Side-chain preferences of a minibinder against Thermotoga nucleosidase

The target is 5'-methylthioadenosine/S-adenosylhomocysteine nucleosidase from Thermotoga. The site spans several loops and the neighbouring helices and strands, mixing hydrophobic and charged side chains. A 69-residue minibinder meets it mainly through its third helix.

Target sequence: MILVLGVFKIEVEPMLKEMEVLEKGRLLKRYYQRGVVGRNEVVVSYGFIGKVEAALVTQAFLDRFNIDAVFLTGNAGGLEGVEVGDVVIGDSYVEYDFETALGDEGIIVSGSEDLEDKVIAYSNREIKTGLIASGDAFVTVKEKAEEIKRRTGALCVDMDSAAVAKVCYENEKKFLAIKTIVDICGRETEEEFRKNYERYGFLSNLILLDVLKKCVF

Starting binder: MKFMMDGKPYEVTDDEIEYVMENYDDPQEGFLKILTKKYGKELDPQEFRILYAIAMNVADQAEDDKAAQ

In silico complex, binder last:
Amino acid sequence: MILVLGVFKIEVEPMLKEMEVLEKGRLLKRYYQRGVVGRNEVVVSYGFIGKVEAALVTQAFLDRFNIDAVFLTGNAGGLEGVEVGDVVIGDSYVEYDFETALGDEGIIVSGSEDLEDKVIAYSNREIKTGLIASGDAFVTVKEKAEEIKRRTGALCVDMDSAAVAKVCYENEKKFLAIKTIVDICGRETEEEFRKNYERYGFLSNLILLDVLKKCVF
Amino acid sequence: MKFMMDGKPYEVTDDEIEYVMENYDDPQEGFLKILTKKYGKELDPQEFRILYAIAMNVADQAEDDKAAQ
């Protein structure tokens, strides 16, 4: 079975609308749907902000259902080599806000090459791959974004991918994050960010939906 | 729901969320109005975006729960 997670409803809405629903329910106060997309059985849910909630929700779903693979669909801020509307797959994940007494040290977790290869092969879009950095902050200031870029070399930044990746690693589950770039951190006004979010917020989930209709995972 | 932003506590309650969703066609306008009154000034645009996103997630969860029953 495949788990598909998002932070907000828009980030999983294409799949919520198009899947054949077999079960509706709640887990940790979050709505979920279990059902079918193409020949894949899926569980879809949303509703977490930051690393603690991302990890909590992910582990709860892994305990409740027989999950083999996890996808995180949603949005990220661009750091290097990306523009608004670009789609990014994490080939690796790091927490940029994990610091020790010896300095800034992040544990890198690898994404699933098998999941990545299937998504790329069955997608009709150009997809960029690279490091996604995660931490418990909305990154909207250029100075912070540049610091994260220098420390990590990440393509983009979010608040959850590295947490979900870590949970999947510890549970020996395949993981991939698919993120759409909705801002270049510190460049966009709040109104421009909102317009980009409305325009692109569902795109990574729509891409995964279309792949799942064609490919068995 | 209570949140710390830049060392300051903020809250959007379930009653406030319900009120906005029942009384405004545009929830963003509703939340802007209510939170400005609650805090005695317009929130910084970033603070408002965060509170609005959280409030809408709660509203969406509640709507989906009703549709599932």

Every structure and binding outcome here is computed, not measured. Mutations are always in the binder, and each variant is compared with the parent sequence, meaning the best design so far.

1. Predicted binding with Ile50 to Val, Ala53 to Lys and Asp60 to Pro worsens sharply. In the parent, these helix 3 residues touch target Phe138, Phe8 and the Lys9/Tyr46 pair, respectively. The variant cannot be placed reliably. Proline may disrupt the helix, and lysine may suit its aromatic neighbourhood poorly, but neither is tested alone.

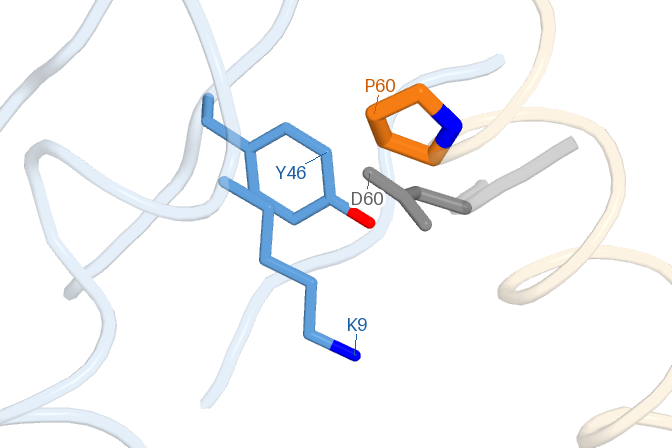
Asp60 to Pro laid onto the parent pose near target Lys9 and Tyr46, with the old side chain gray, the new one orange and target residues blue. The close-ups each come from a single predicted structure, whose polar contacts are dashed; only those that persist from model to model count as bonds in the text.

2. A quick pass on Ala53 to Leu, Asn57 to Gln and Asp65 to Asn: they seem to help predicted binding. Position 53 now reaches beyond target Phe8 to Phe138 and Phe193, and position 57 adds target Ile49. Position 65 loses its salt bridge to target Arg26. The pose shifts, bringing binder Met5 and Asp6 into contact. Wider hydrophobic coverage plausibly outweighs the lost polar contacts, and all three mutations carry forward.

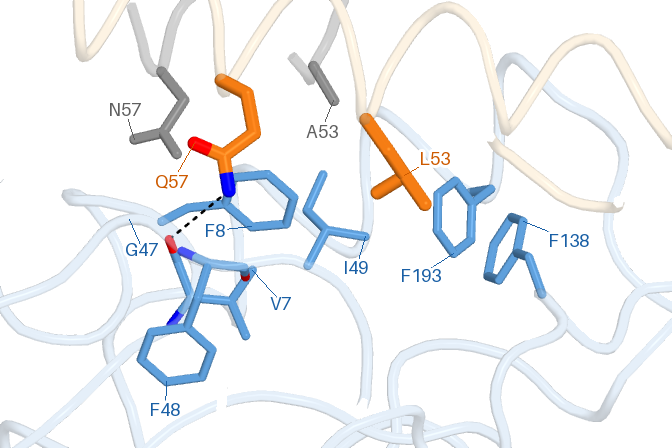
Asn57 to Gln and Ala53 to Leu, with target Phe8, Ile49, Phe138 and Phe193.

3. The bottom line on Pro45 to Arg and Gln46 to Leu is essentially unchanged predicted binding. Arg45 reaches target Glu190, while position 46 trades a hydrogen bond to the target Gly186 backbone for contact with Thr140. The pose moves and binder Met5 and Asp6 lose contacts, so gains and losses may cancel. The parent stays.

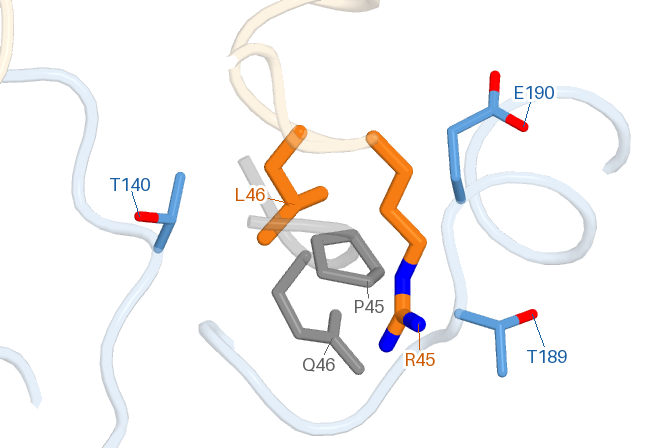
Gln46 to Leu and Pro45 to Arg near target Thr140 and Glu190, with the parent laid onto the new pose.

4. For Met56 to Tyr, the predicted affinity flag is far down. Methionine lies against target Phe8 and Tyr197, and the variant has no dependable pose. A rigid ring may fit badly where a flexible chain can adapt.

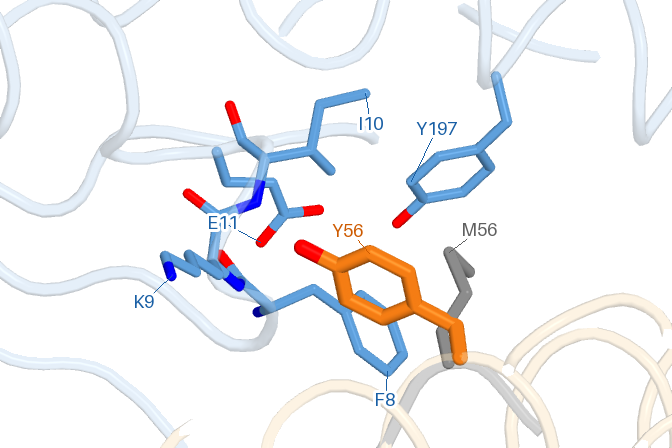
Met56 to Tyr laid onto the parent pose, near target Phe8 and Tyr197.

5. Predicted binding with Gln57 to Phe improves greatly. The ring keeps glutamine's contacts with target Phe8 and Ile49 and adds Gly47 and Phe48, while binder Phe3 also reaches target Ile49. A broad nonpolar face probably complements these loops better than an amide does. This becomes the parent sequence.

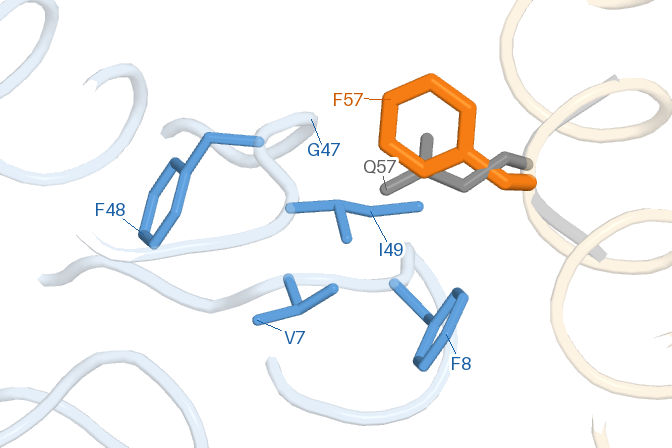
Gln57 to Phe, with target Phe8, Gly47, Phe48 and Ile49.

6. On a quick pass, Tyr19 to Asp, Tyr52 to Phe and Phe57 to Leu seem to hurt predicted binding badly. Position 19, in helix 1, has no consistent target contact either way, and position 52 keeps target Phe193, Arg194 and Tyr197. Leu57 loses target Gly47 and Phe48, making it the visible suspect, though Asp19 could affect the binder's own fold.

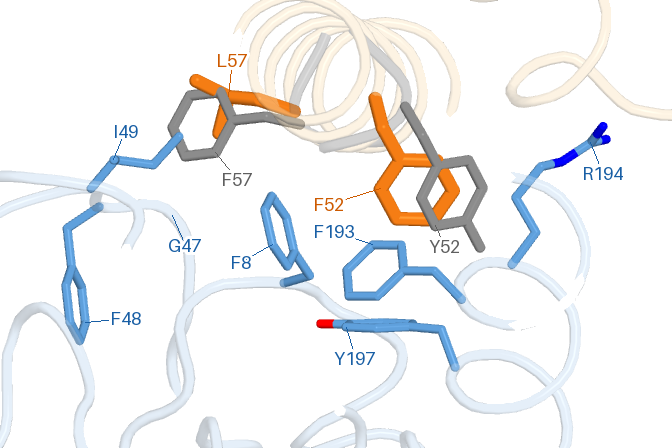
Tyr52 to Phe and Phe57 to Leu, with target Phe8, Ile49, Phe193 and Tyr197.

7. Ile50 to Tyr with Phe57 to Tyr comes down to poorer predicted binding. Position 50 still touches target Phe138, and Tyr57 keeps the ring's contacts while adding a hydrogen bond to the target Gly47 backbone. However, binder Met5 loses target Met159, and binder Asp6 loses Ala137 and Phe138. The added bulk may unsettle that neighbouring patch.

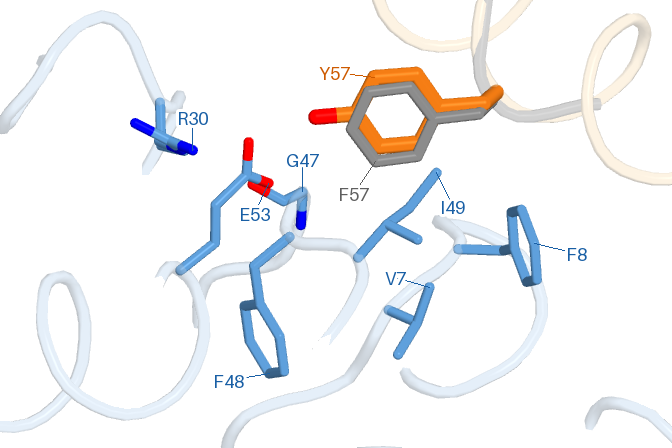
Phe57 to Tyr, with target Phe8, Gly47, Phe48 and Ile49.

8. Leu32 to Arg, Asp60 to His and Asn65 to His flag a steep fall in predicted affinity. Leu32 and Asn65 only graze the target, whereas Asp60 hydrogen-bonds to the target Lys9 backbone. Losing that bond could matter, but without a trustworthy pose the cause stays open.

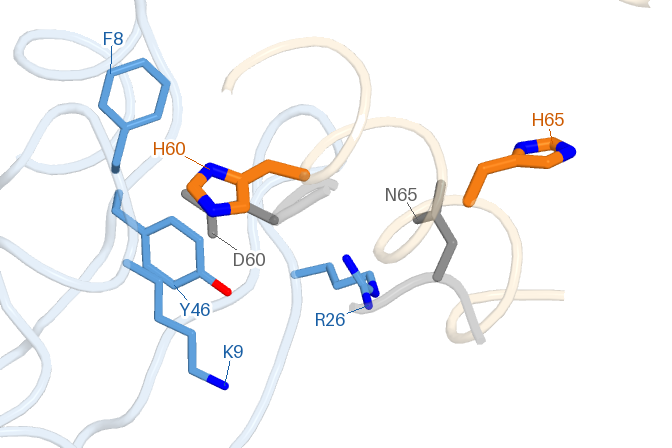
Asp60 to His and Asn65 to His, with target Lys9, Arg26 and Tyr46.

9. Predicted binding with Arg49 to Phe, Phe57 to Leu and Ala68 to Lys worsens severely, and no convincing complex emerges. Phenylalanine cannot replace Arg49's salt bridge to target Asp183, and leucine removes the ring at 57. Ala68 only brushes target Arg26, so the first two mutations look the likelier causes.

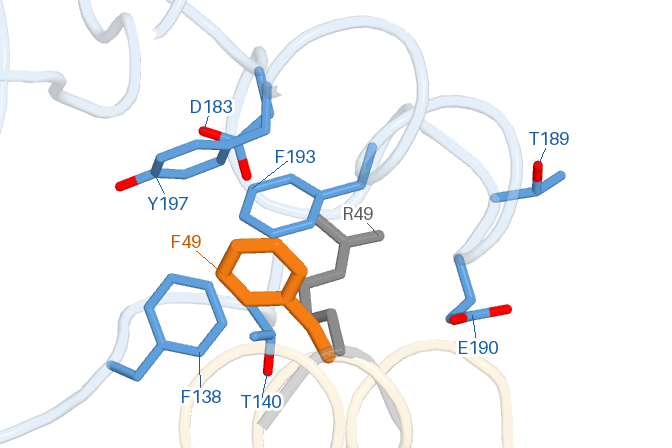
Arg49 to Phe laid onto the parent pose, near target Phe138, Asp183 and Phe193.

10. At a glance, Tyr52 to Asp seems to hurt predicted binding. Tyrosine rests along a target helix, against Phe193, Arg194 and Tyr197. Aspartate gains a salt bridge to Arg194, but loses Tyr197 and sits near the negative target Glu190. Repulsion and reduced packing probably outweigh the new pairing.

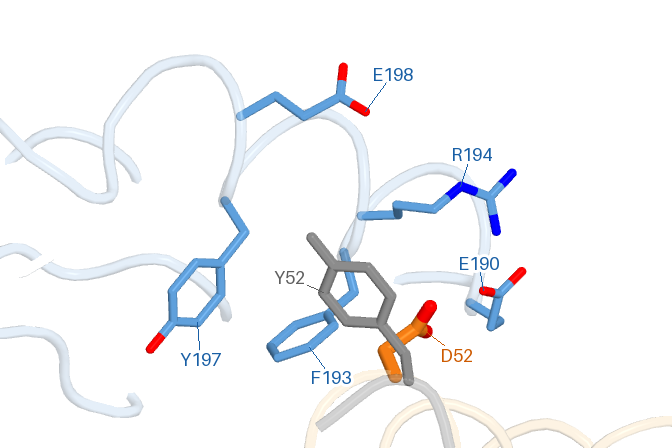
Tyr52 to Asp, with target Glu190, Phe193, Arg194 and Tyr197.

11. The bottom line on Phe57 to Ala is weaker predicted binding. The methyl group keeps target Phe8 but cannot reach Gly47, Phe48 or Ile49. This single mutation supports the idea that covering that target loop is what makes the ring valuable.

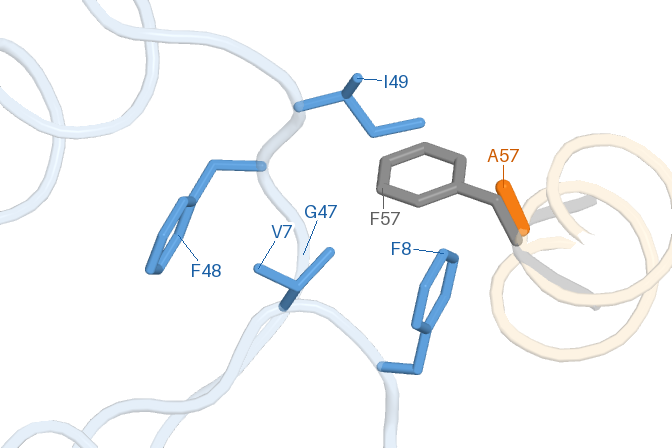
Phe57 to Ala, with target Phe8, Gly47, Phe48 and Ile49.

12. For Asp64 to Trp and Ala68 to Tyr, predicted affinity reads far down. Both rings, near the end of helix 3, contact target Arg26 and Tyr31, but Asp64's hydrogen bonds to target Tyr46 and Arg26 disappear. Extra contact surface apparently makes a poor substitute for those polar links.

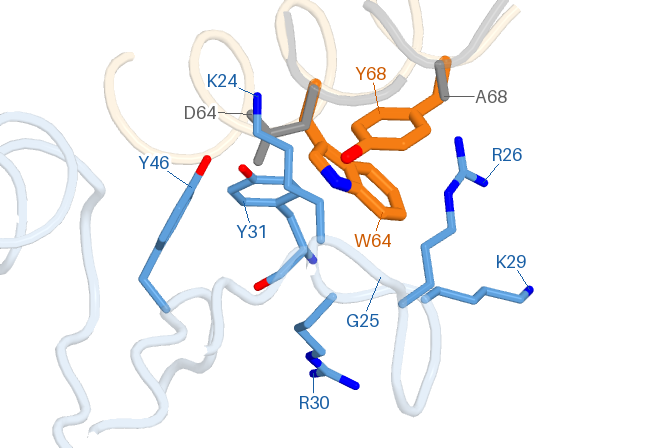
Asp64 to Trp and Ala68 to Tyr, with target Arg26, Tyr31 and Tyr46.

13. Modelled binding with Arg49 to Tyr and Asp64 to Gly worsens greatly. Tyr49 preserves arginine's packing and a hydrogen bond to the target Glu188 backbone, but not the salt bridge to Asp183. Gly64 gives up the hydrogen bond to target Tyr46 and may loosen the helix. Either mutation could be responsible.

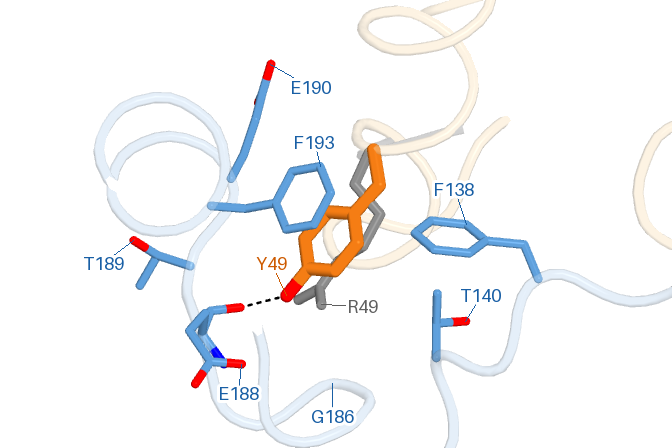
Arg49 to Tyr, with target Phe138, Glu188 and Phe193.

14. A quick look at Thr36 to Lys and Arg49 to Lys suggests they help predicted binding. In helix 2, where threonine has no lasting contact, Lys36 forms a salt bridge with target Glu190. Lys49 retains the links to target Asp183 and Glu188. A second positive charge plausibly suits this acidic patch, although the mutations are not separated. Both carry forward.

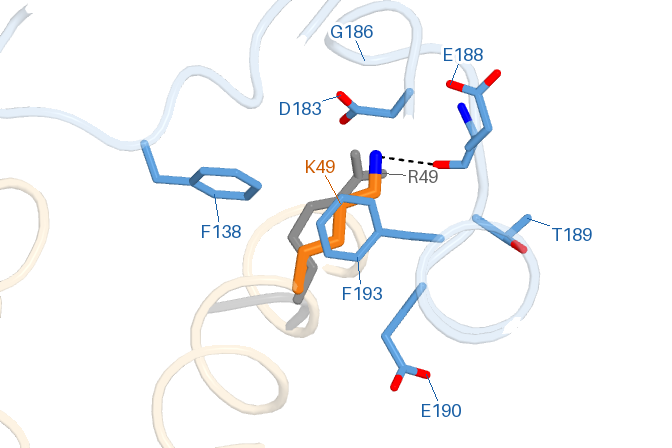
Arg49 to Lys, with target Asp183, Glu188 and Glu190.

15. The upshot of Leu32 to Asp, Leu53 to Ala and Asp64 to Phe is much poorer predicted binding. Asp32 brings a like charge near target Glu190, and Ala53 keeps only Phe138 of leucine's aromatic target partners. Phe64 touches target Arg26 and Tyr31 but forfeits the Lys9 salt bridge and Tyr46 hydrogen bond. Each could contribute.

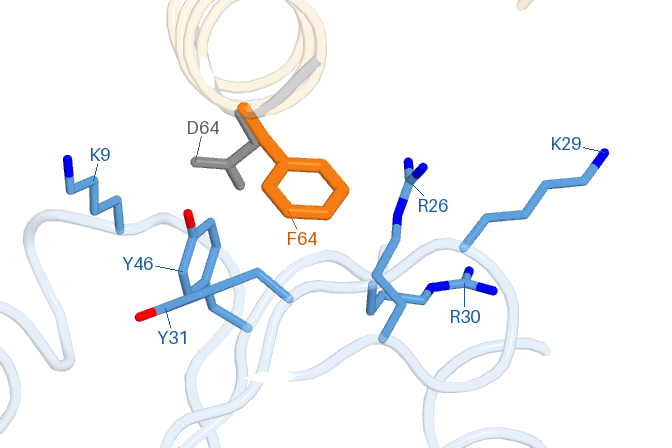
Asp64 to Phe, with target Lys9, Arg26, Tyr31 and Tyr46.

16. With Pro45 to Gly, Lys49 to Trp and Tyr52 to Gln, the predicted affinity flag drops steeply. Trp49 spreads along a target loop but cannot form the salt bridge with its Asp183. Gln52 keeps target Arg194 while losing Phe193 and Tyr197. These losses seem more serious than Pro45's faint contact, though glycine may also destabilize helix 3.

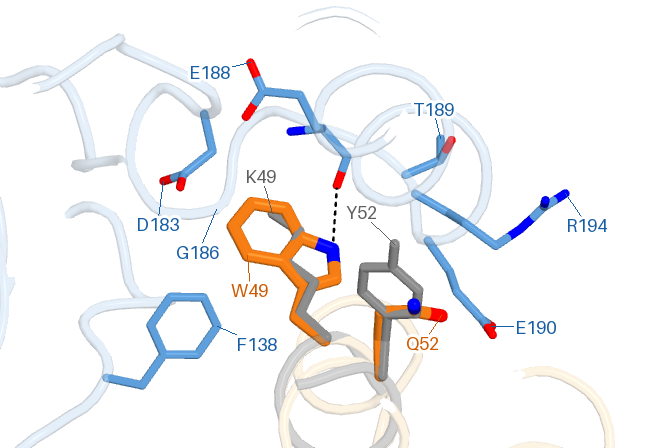
Lys49 to Trp and Tyr52 to Gln, with target Asp183, Glu188 and Arg194.

17. Predicted binding with Met56 to Trp and Asn65 to Tyr worsens sharply. Position 65 still only skims target Arg26. Trp56 adds target Phe193, but binder Tyr52 leaves Phe193 and Tyr197 for target Glu190. The large ring appears to crowd its neighbour one helical turn away, consistent with tyrosine's poor showing at 56.

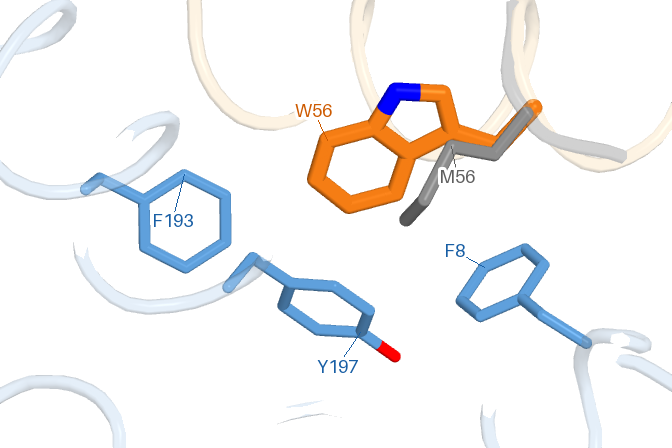
Met56 to Trp, with target Phe8, Phe193 and Tyr197.

18. A quick pass on Gln46 to Ala and Phe57 to Gln: they seem to hurt predicted binding a great deal. Ala46 touches target Thr140 but loses the hydrogen bond to the Glu188 backbone. Gln57 retains only target Ile49. The reversal at 57 probably explains much of the drop, given variant 5.

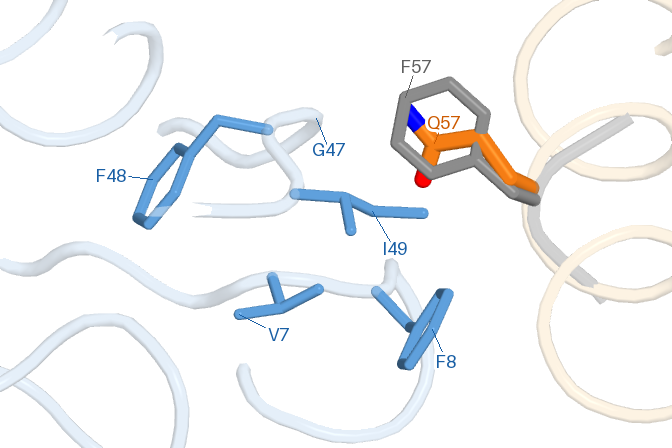
Phe57 to Gln, with target Phe8, Gly47, Phe48 and Ile49.

The best design overall is variant 14, which differs from the start by Lys36, Lys49, Leu53, Phe57 and Asn65. Its interface is confidently modelled, and its predicted binding is far better than the starting binder's.

Final binder: MKFMMDGKPYEVTDDEIEYVMENYDDPQEGFLKILKKKYGKELDPQEFKILYLIAMFVADQAEDNKAAQ

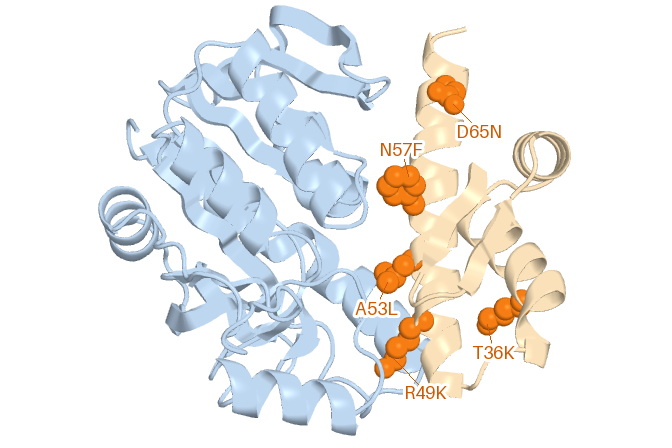
The final complex, with the target pale blue, the binder pale orange and side chains that differ from the start as orange spheres.

The predictions favor a hydrophobic centre on binder helix 3. Phe57 has the clearest support, covering target Phe8 and the loop from Gly47 to Ile49. Beside it, binder Leu53, a flexible Met56 and an aromatic Tyr52 share the target's cluster of Phe8, Phe138, Phe193 and Tyr197.

Around that centre they favor matched charges and hydrogen bonds, though this evidence comes from combined mutations. Binder Lys36 and Lys49 pair with target Glu190 and Asp183. Binder Asp60 and Asp64 engage target Lys9, with Asp64 also bonding to target Tyr46.

They argue against shrinking binder position 57, putting bulky rings at 56, placing acids near target Glu190, or trading the charges at 49 and 64 for aromatic surface. Proline or glycine within helix 3 also looks risky, although neither is tested alone.